# Designing a Minibinder Against a YlbF Family Regulator

The target was a YlbF family regulator from Bacillota.

Target sequence: MTDVDKSIVELAKSLGEDLADTEEFKQKQESEEVLRQNEEARKLVKEFKNLKNSFERMERLGAALTDKNRQQLKDAEEKAMQHPMVKEWYEKSQNFYDLVIKVNEKMQEMMINSTKK

Starting binder sequence: MVKFDAFRMTMREIRREVRRKKREIRRRIRRGGLDDEAERRIIYKLITDVIVLKMMYEDLKRLFGDD

Computed backbone of the complex, before any changes:
């Protein structure tokens, strides 16, 4: 490994540390811990995802979803998302994912610009 | 559906999307896409999607366990 390669790795470590210090990351981690500690909220999300997996499997096997199935899924989704801890987790996670997108887009823009010159 | 929806996407859907996007990246590179600026931007956007989807996958695994 060259000295330049080691320097790039150190920059990557520094970037990771800076991302972990952002408000977006801290708020995401806090919301995850709050959700993890509340079994009711976690169960609501897990039940919704399990139901969605089951209906996707039914469709893959050729069965059509009934109106009752669709209403059941909608009810599970609404029940989970209306829970304050689930809503907070979703919003804070989306904020952090948006930050990561921006960071990656900037890195890629700089690489593209270097090939134009 | 929102492209990076940690609530509505299942771990199975995330894995499927990662595989699909990886295949599209490889297809575009094989066809010389890295030689064209518009194609490069599409490829790099797909790479960003894969990075975020993998991060989401690990977040869901940590919170809800393996499927």
């Amino acid at each position: 490994m060259t000295d330049v390669d080691k320097s790039i790795v150190e920059l990557a470590k520094s970037l990771g540390e800076d991302l972990a210090d952002t408000e977006e990351f801290k708020q995401k981690q806090e919301s995850e811990e709050v959700l993890r500690q509340n079994e009711e909220a976690r169960k609501l999300v897990k039940e919704f995802k399990n139901l969605k997996n089951s209906f996707e499997r039914m469709e893959r096997l050729g069965a059509a979803l009934t109106d009752k199935n669709r209403q059941q899924l909608k009810d599970a989704e609404e029940k989970a998302m209306q829970h304050p801890m689930v809503k907070e987790w979703y919003e804070k996670s989306q904020n952090f994912y948006d930050l990561v997108i921006k960071v990656n887009e900037k890195m890629q823009e700089m690489m593209i610009n270097s090939t134009k010159k | 559906m929102v492209k990076f929806d940690a609530f509505r996407m299942t771990m199975r859907e995330i894995r499927r999307e990662v595989r699909r996007k990886k295949r599209e990246i490889r297809r575009r590179i094989r066809r010389g896409g890295l030689d064209d600026e518009a194609e490069r931007r599409i490829i790099y956007k797909l790479i960003t999607d894969v990075i975020v989807l993998k991060m989401m996958y690990e977040d869901l695994k940590r919170l809800f366990g393996d499927d």

All structures and outcomes here were computed from models of the binding interface, and none was measured.

## The binder's N-terminal loop and the ends of its helices

Step 1 combined F7G in the binder's loop with F64Y at the end of its second helix, and predicted affinity decreased. Phe7 had nestled among the target's Val45, Phe48, Met81, Val86, Trp89 and Tyr90, whereas glycine kept only a backbone hydrogen bond to target Lys49. Tyr64 stayed against the target's Arg42 and Val45, so the emptied hydrophobic pocket seemed the likelier cause, although neither swap was tested alone. The starting design remained the reference, the best design so far and the basis for the next step.

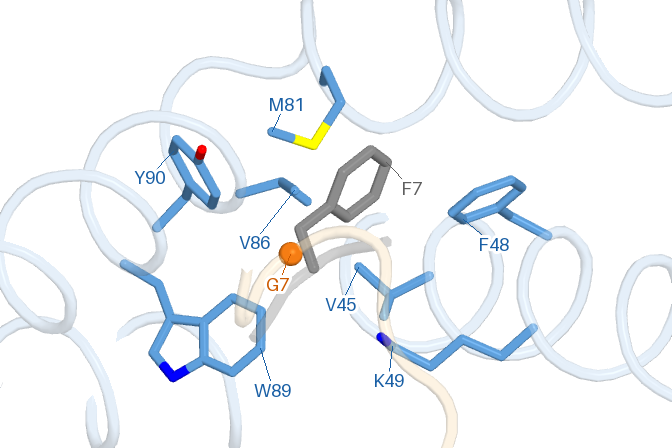
F7G is shown with the old side chain in gray, the new residue in orange and target residues, including Phe48, Met81 and Trp89, in blue. In every panel, a dashed line is a polar contact in that particular model; the text goes by what most predictions agree on, which may be fewer bonds.

In step 2, the single loop swap F4I was predicted to boost binding. Isoleucine gave up the ring's contact with target Ile101 but retained the backbone hydrogen bond to target Gln94. Nearby, the binder's Asp5 and Ala6 gained hydrogen bonds to the target's Tyr90 and Gln94, respectively, suggesting that the smaller side chain let the loop settle more favorably. This design became the reference.

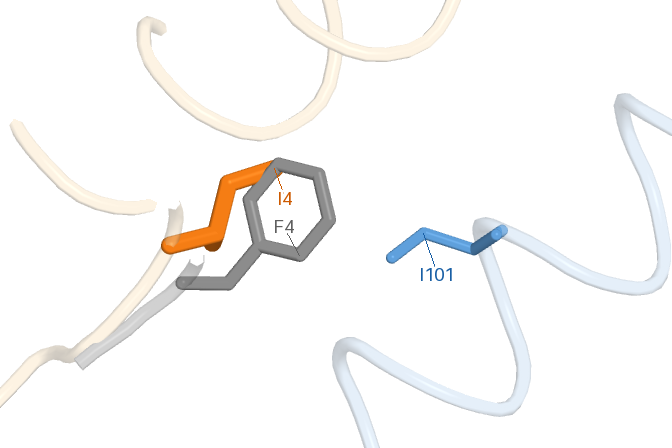
F4I is shown with the target's Ile101.

Step 3 paired I4T with R12N in the first helix, and the design was predicted to bind far more weakly. Thr4 only grazed the target's Tyr90 and Gln94, losing the backbone bond to the latter. Asn12 removed a like-charge approach to target Arg60 and hydrogen-bonded to target Glu59, but the whole binder shifted, and its Asp5 and Ala6 lost their bonds to the target's Tyr90 and Lys49. The disturbed loop may have outweighed any electrostatic relief. Neither swap was kept.

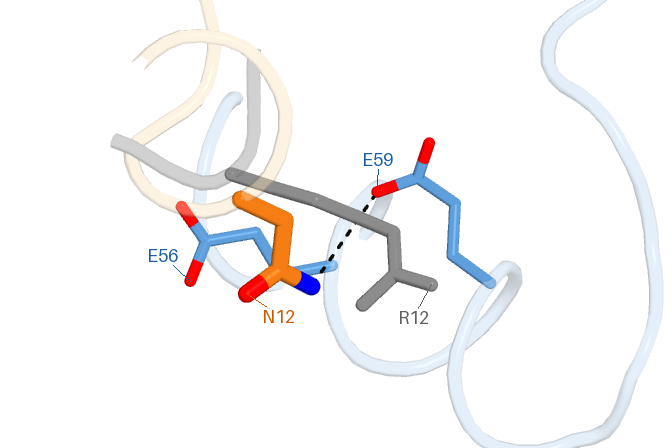
R12N is shown near the target's Glu56 and Glu59, with the old binder laid onto the new pose.

Step 4 introduced E13R in the first helix and L63F in the second, and predicted affinity decreased sharply. Glu13 had formed a salt bridge with target Lys52, which a positively charged arginine could not replace. Phe63 leaned on the target's Leu35 and Arg36, leaving the leucine's former partners Glu32 and Trp89. The binder's loop also lost its backbone bonds to target Gln94. Either swap could have been responsible, and both were discarded.

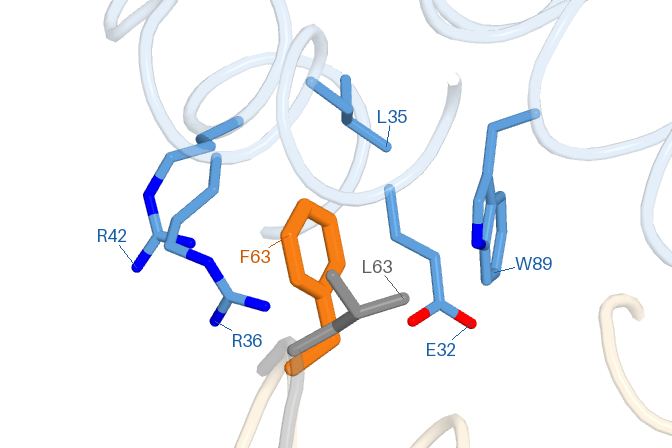
L63F is shown among the target's Glu32, Leu35, Arg36, Arg42 and Trp89.

With F7L and M11Q, step 5 outperformed the reference in silico. Leu7 no longer reached the target's Glu77, Ala80 or Val86, but it still sat against Val45, Phe48, Met81, Trp89 and Tyr90, and binder Arg8 now rested against Glu77. Position 11 made no steady target contact before or after. Leucine may have filled the pocket while leaving more room for Arg8, though an indirect contribution from Gln11 could not be excluded. Both swaps joined F4I in the reference.

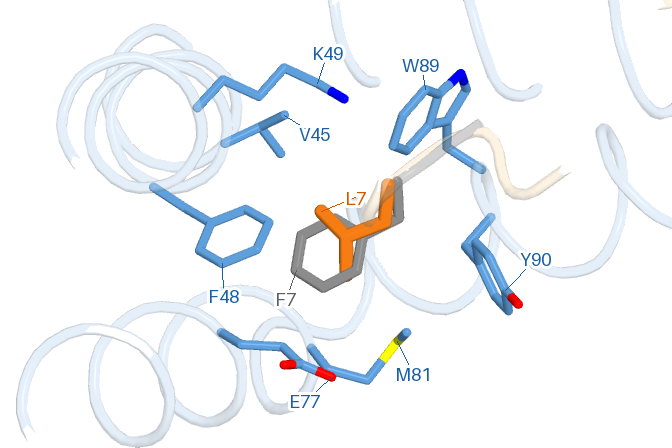
F7L is shown with target residues including Val45, Phe48, Glu77, Met81 and Trp89.

## The face of the second helix

Step 6 tested T48Y alone, which was predicted to be deleterious. Thr48 had fitted against the target's Ile101 and Asn104 and hydrogen-bonded to Gln108. Tyrosine touched Asn104 and Gln108 but lost the hydrogen bond and the Ile101 contact. One turn away, binder Tyr44 lost its backbone bond to Gln108 and its contact with target Ile112. The ring was probably too bulky for this site, and threonine was retained.

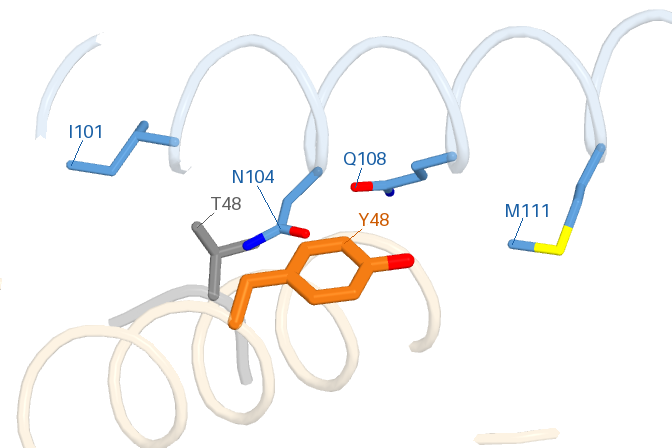
T48Y is shown beside the target's Ile101, Asn104, Gln108 and Met111.

L60D, the swap in step 7, was predicted to be roughly neutral. Leu60 had lain against target Trp89, while aspartate instead formed a salt bridge with target Lys49. Elsewhere, binder Asp67 gained a hydrogen bond to target Asn53, and binder Met55 parted from target Phe96. The polar gains apparently balanced the nonpolar losses, and the reference stayed as it was.

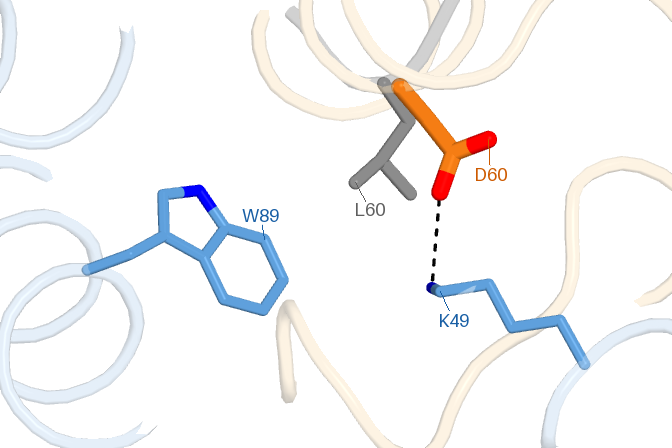
L60D is shown with the target's Lys49 and Trp89.

## Around the loop's pocket and along the second helix

Step 8 joined R8F in the loop to E37D in the second helix, and the pair was predicted to diminish binding greatly. Arg8 had made a salt bridge with target Glu77 and a hydrogen bond to target Tyr90. Phenylalanine exchanged these for nonpolar contact that extended to the target's Phe48 and Met81, while the loop lost backbone bonds from Ile4 to target Gln94 and from Ala6 to target Lys49. Since Asp37 preserved the salt bridge to target Lys116, the loop was the more plausible source of the decline. Both swaps were dropped.

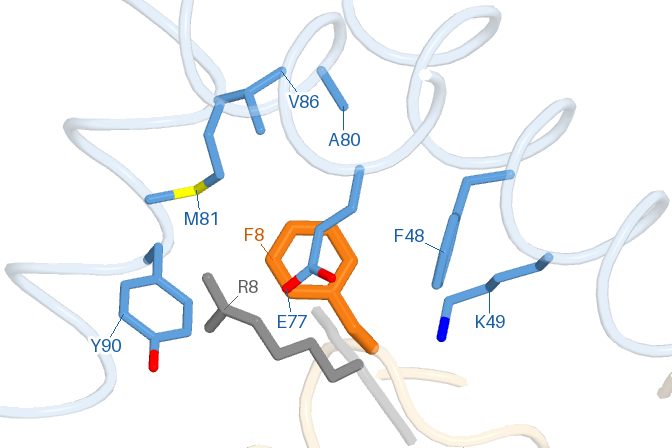
R8F is shown with target residues including Phe48, Glu77, Met81 and Tyr90.

In step 9, a design carrying L7I and E37K underperformed in silico by a wide margin. Ile7 touched the same target residues as leucine, although neighboring Arg8 lost its hydrogen bond to target Tyr90. Lys37 lay against target Ile112, and the salt bridge to target Lys116 was gone. Charge reversal offered one explanation, and the more restricted shape of a β-branched residue in the pocket offered another. The reference was unchanged.

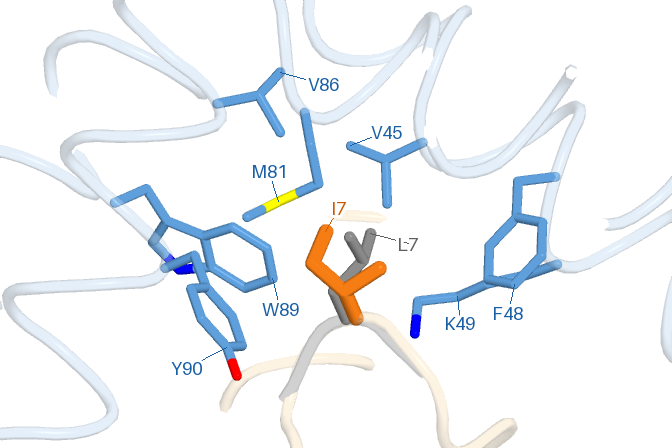
L7I is shown among target residues including Val45, Phe48, Met81, Trp89 and Tyr90.

Step 10 made the swaps A6K and Y44K, and predicted affinity decreased steeply. Lys6 reached further than alanine and hydrogen-bonded to the target's Ser93 and Tyr97, but it brought a positive charge close to target Lys28. Lys44 still touched the target's Gln108 and Ile112, without the backbone bond that tyrosine had made to Gln108. The binder's Ile4, Leu7 and Arg8 also lost contacts, so the new hydrogen bonds perhaps came at the price of repulsion and a less well seated loop. Neither lysine was carried forward.

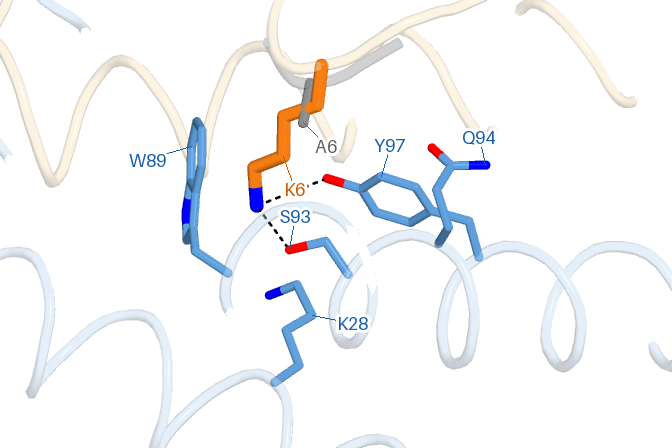
A6K is shown near the target's Lys28, Trp89, Ser93, Gln94 and Tyr97.

M55V and F64K, both in the second helix, made up step 11 and were predicted to be strongly deleterious. Met55 had stretched across the target's Phe96, Tyr97 and Val100, whereas the shorter valine scarcely reached the aromatic rings. Phe64 had been cradled by the target's Leu35, Arg42, Val45 and Trp89, but lysine offered only a backbone hydrogen bond to Arg42. Lost nonpolar contact at either site, or both, probably explained the result, and the swaps were set aside.

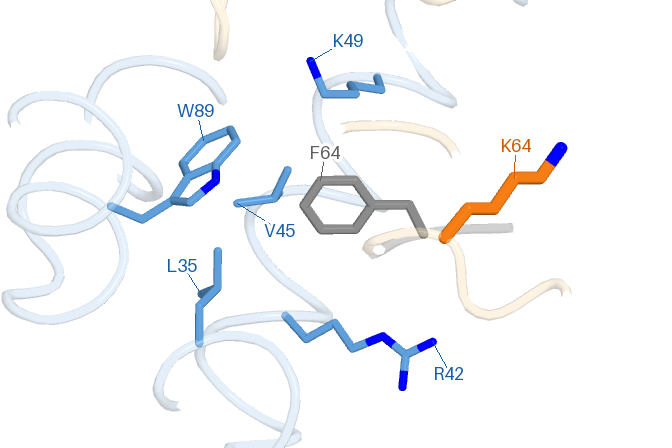
F64K is shown with the target's Leu35, Arg42, Val45, Lys49 and Trp89.

## The polar surface around target Lys52

Step 12 combined R8S with E13H, giving a design predicted to bind more weakly. Ser8 kept the backbone bond to target Lys52 but lacked arginine's links to the target's Glu77 and Tyr90. His13 lost the salt bridge to Lys52 and merely brushed target Glu56. Each swap removed a complementary charge pair, so either may have contributed. The reference kept Arg8 and Glu13.

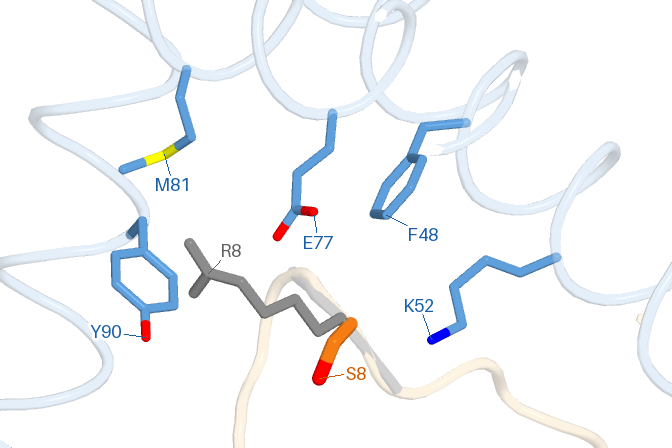
R8S is shown with the target's Phe48, Lys52, Glu77, Met81 and Tyr90.

In step 13, T10I alone was predicted to diminish binding. Isoleucine maintained contact with the target's Lys49, Lys52 and Asn53 and added Glu56, but it could not reproduce threonine's hydrogen bond to Asn53. Binder Glu13 also fitted less closely against Lys52. Because threonine and isoleucine are both β-branched, the comparison suggested that a hydroxyl suited this polar surface better than extra hydrocarbon. The swap was not kept.

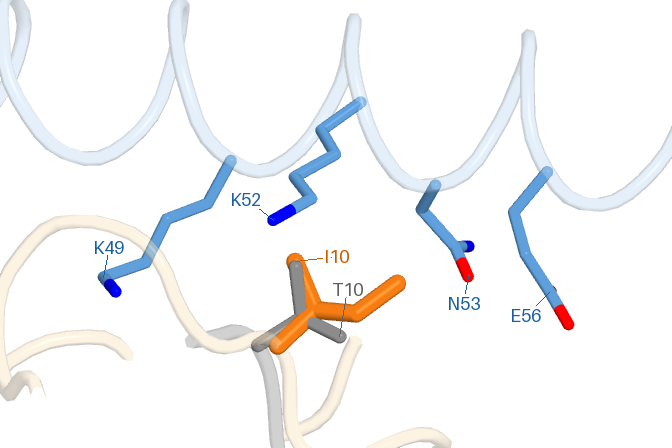
T10I is shown beside the target's Lys49, Lys52, Asn53 and Glu56.

## The target's helical face from Tyr90 to Gln108

Step 14 brought together D5E and V52Q, and predicted affinity decreased greatly. Glu5 preserved aspartate's interactions with target Tyr90, yet binder Arg8 lost its hydrogen bond to that residue, and the loop's backbone bonds to target Gln94 disappeared. Val52 had rested on the target's Tyr97 and Val100, while glutamine met Tyr97 and Ile101. The longer acid may have displaced the loop, or the polar amide may have been costly to bury. Neither swap was adopted.

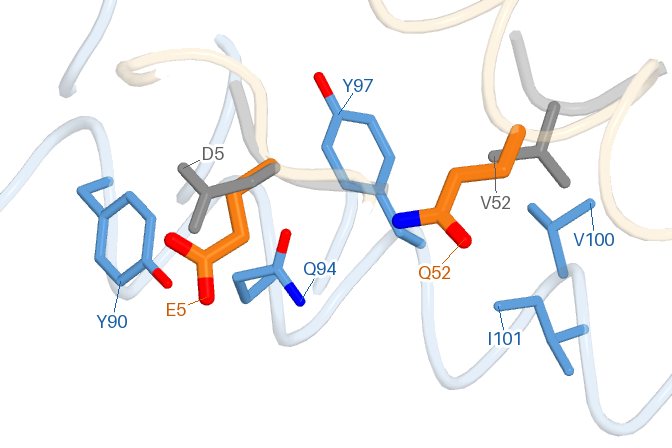
V52Q and D5E are shown with the target's Tyr90, Gln94, Tyr97, Val100 and Ile101.

The step 15 design, bearing R8T and M56I, underperformed the reference in silico. Like serine, threonine at position 8 retained only the backbone bond to target Lys52. Ile56 touched target Tyr97 as methionine had, but binder Val52 lost contact with target Val100, and binder Phe64 with target Leu35 and Trp89. The missing arginine and a looser helix were both plausible causes, and the reference stood.

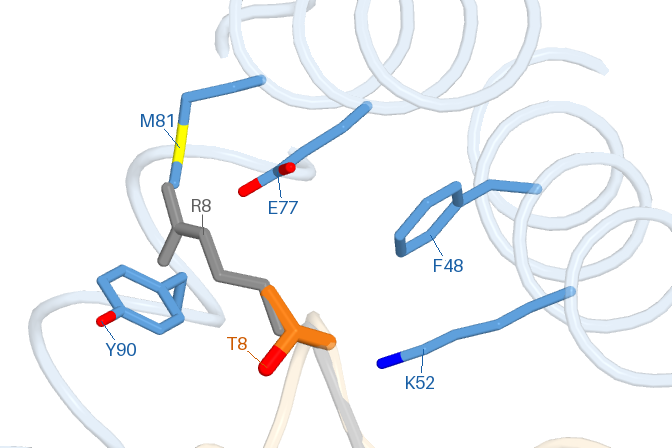
R8T is shown near the target's Phe48, Lys52, Glu77, Met81 and Tyr90.

Step 16 paired I4Q with K45N, and the combination was predicted to be deleterious. Gln4 kept the backbone bond to target Gln94, and position 45 only skimmed target Gln108 before and after. Contact with target Leu35 passed from binder Phe64 to binder Leu63. These small differences did not explain the outcome, and both swaps were discarded.

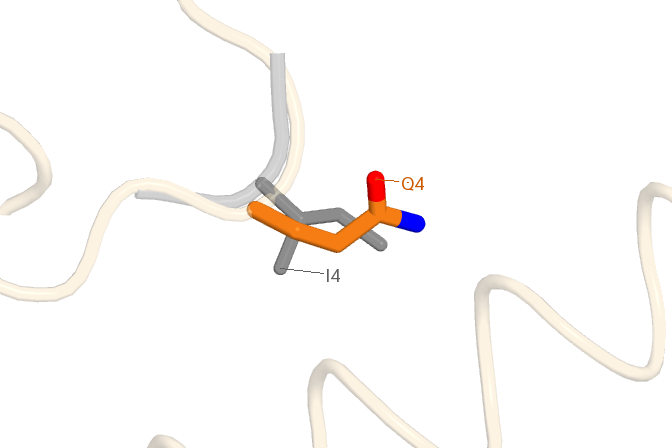
I4Q is shown with no target residue close enough to be drawn.

## The interface as a whole

The best design was the reference established in step 5, carrying F4I, F7L and M11Q. It was predicted to bind far more tightly than the starting design, and its interface was modelled with confidence.

Final binder sequence: MVKIDALRMTQREIRREVRRKKREIRRRIRRGGLDDEAERRIIYKLITDVIVLKMMYEDLKRLFGDD

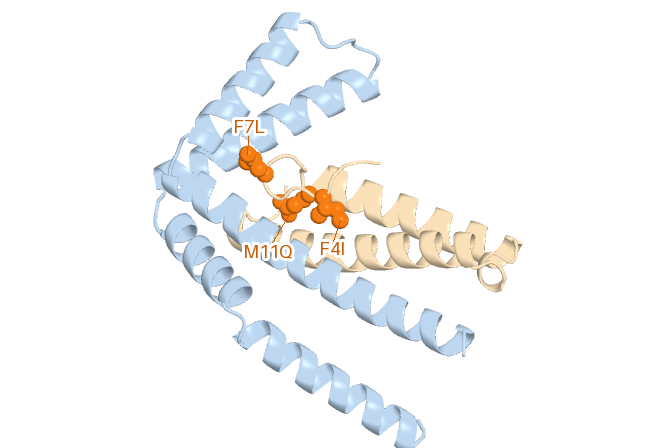
The final complex is shown with the target in pale blue, the binder in pale orange and the side chains changed by F4I, F7L and M11Q as orange spheres.

The predictions favored a binder loop held by backbone hydrogen bonds to the target's Lys49, Lys52 and Gln94, with a hydrophobic side chain at position 7 in the pocket around target Phe48, Met81 and Trp89. Leucine was the favored occupant, though it was introduced together with Gln11. Single swaps gave the firmest guidance: isoleucine over phenylalanine at binder position 4, and a small, hydrogen-bonding threonine over the larger replacements at positions 10 and 48. Position 60 accepted either leucine or aspartate.

Paired swaps pointed, less certainly, to keeping the binder's Ala6 small and Asp5 short, and to matching its Arg8, Glu13 and Glu37 with the target's Glu77, Lys52 and Lys116, respectively. Along the second helix, the predictions favored nonpolar Val52 and Met55 against target Tyr97 and Val100, flanked by aromatic Tyr44 and Phe64. They disfavored designs that emptied the pocket, broke those salt bridges, put polar side chains at positions 52 or 64, or gained local contacts at the expense of the loop's backbone hydrogen bonds.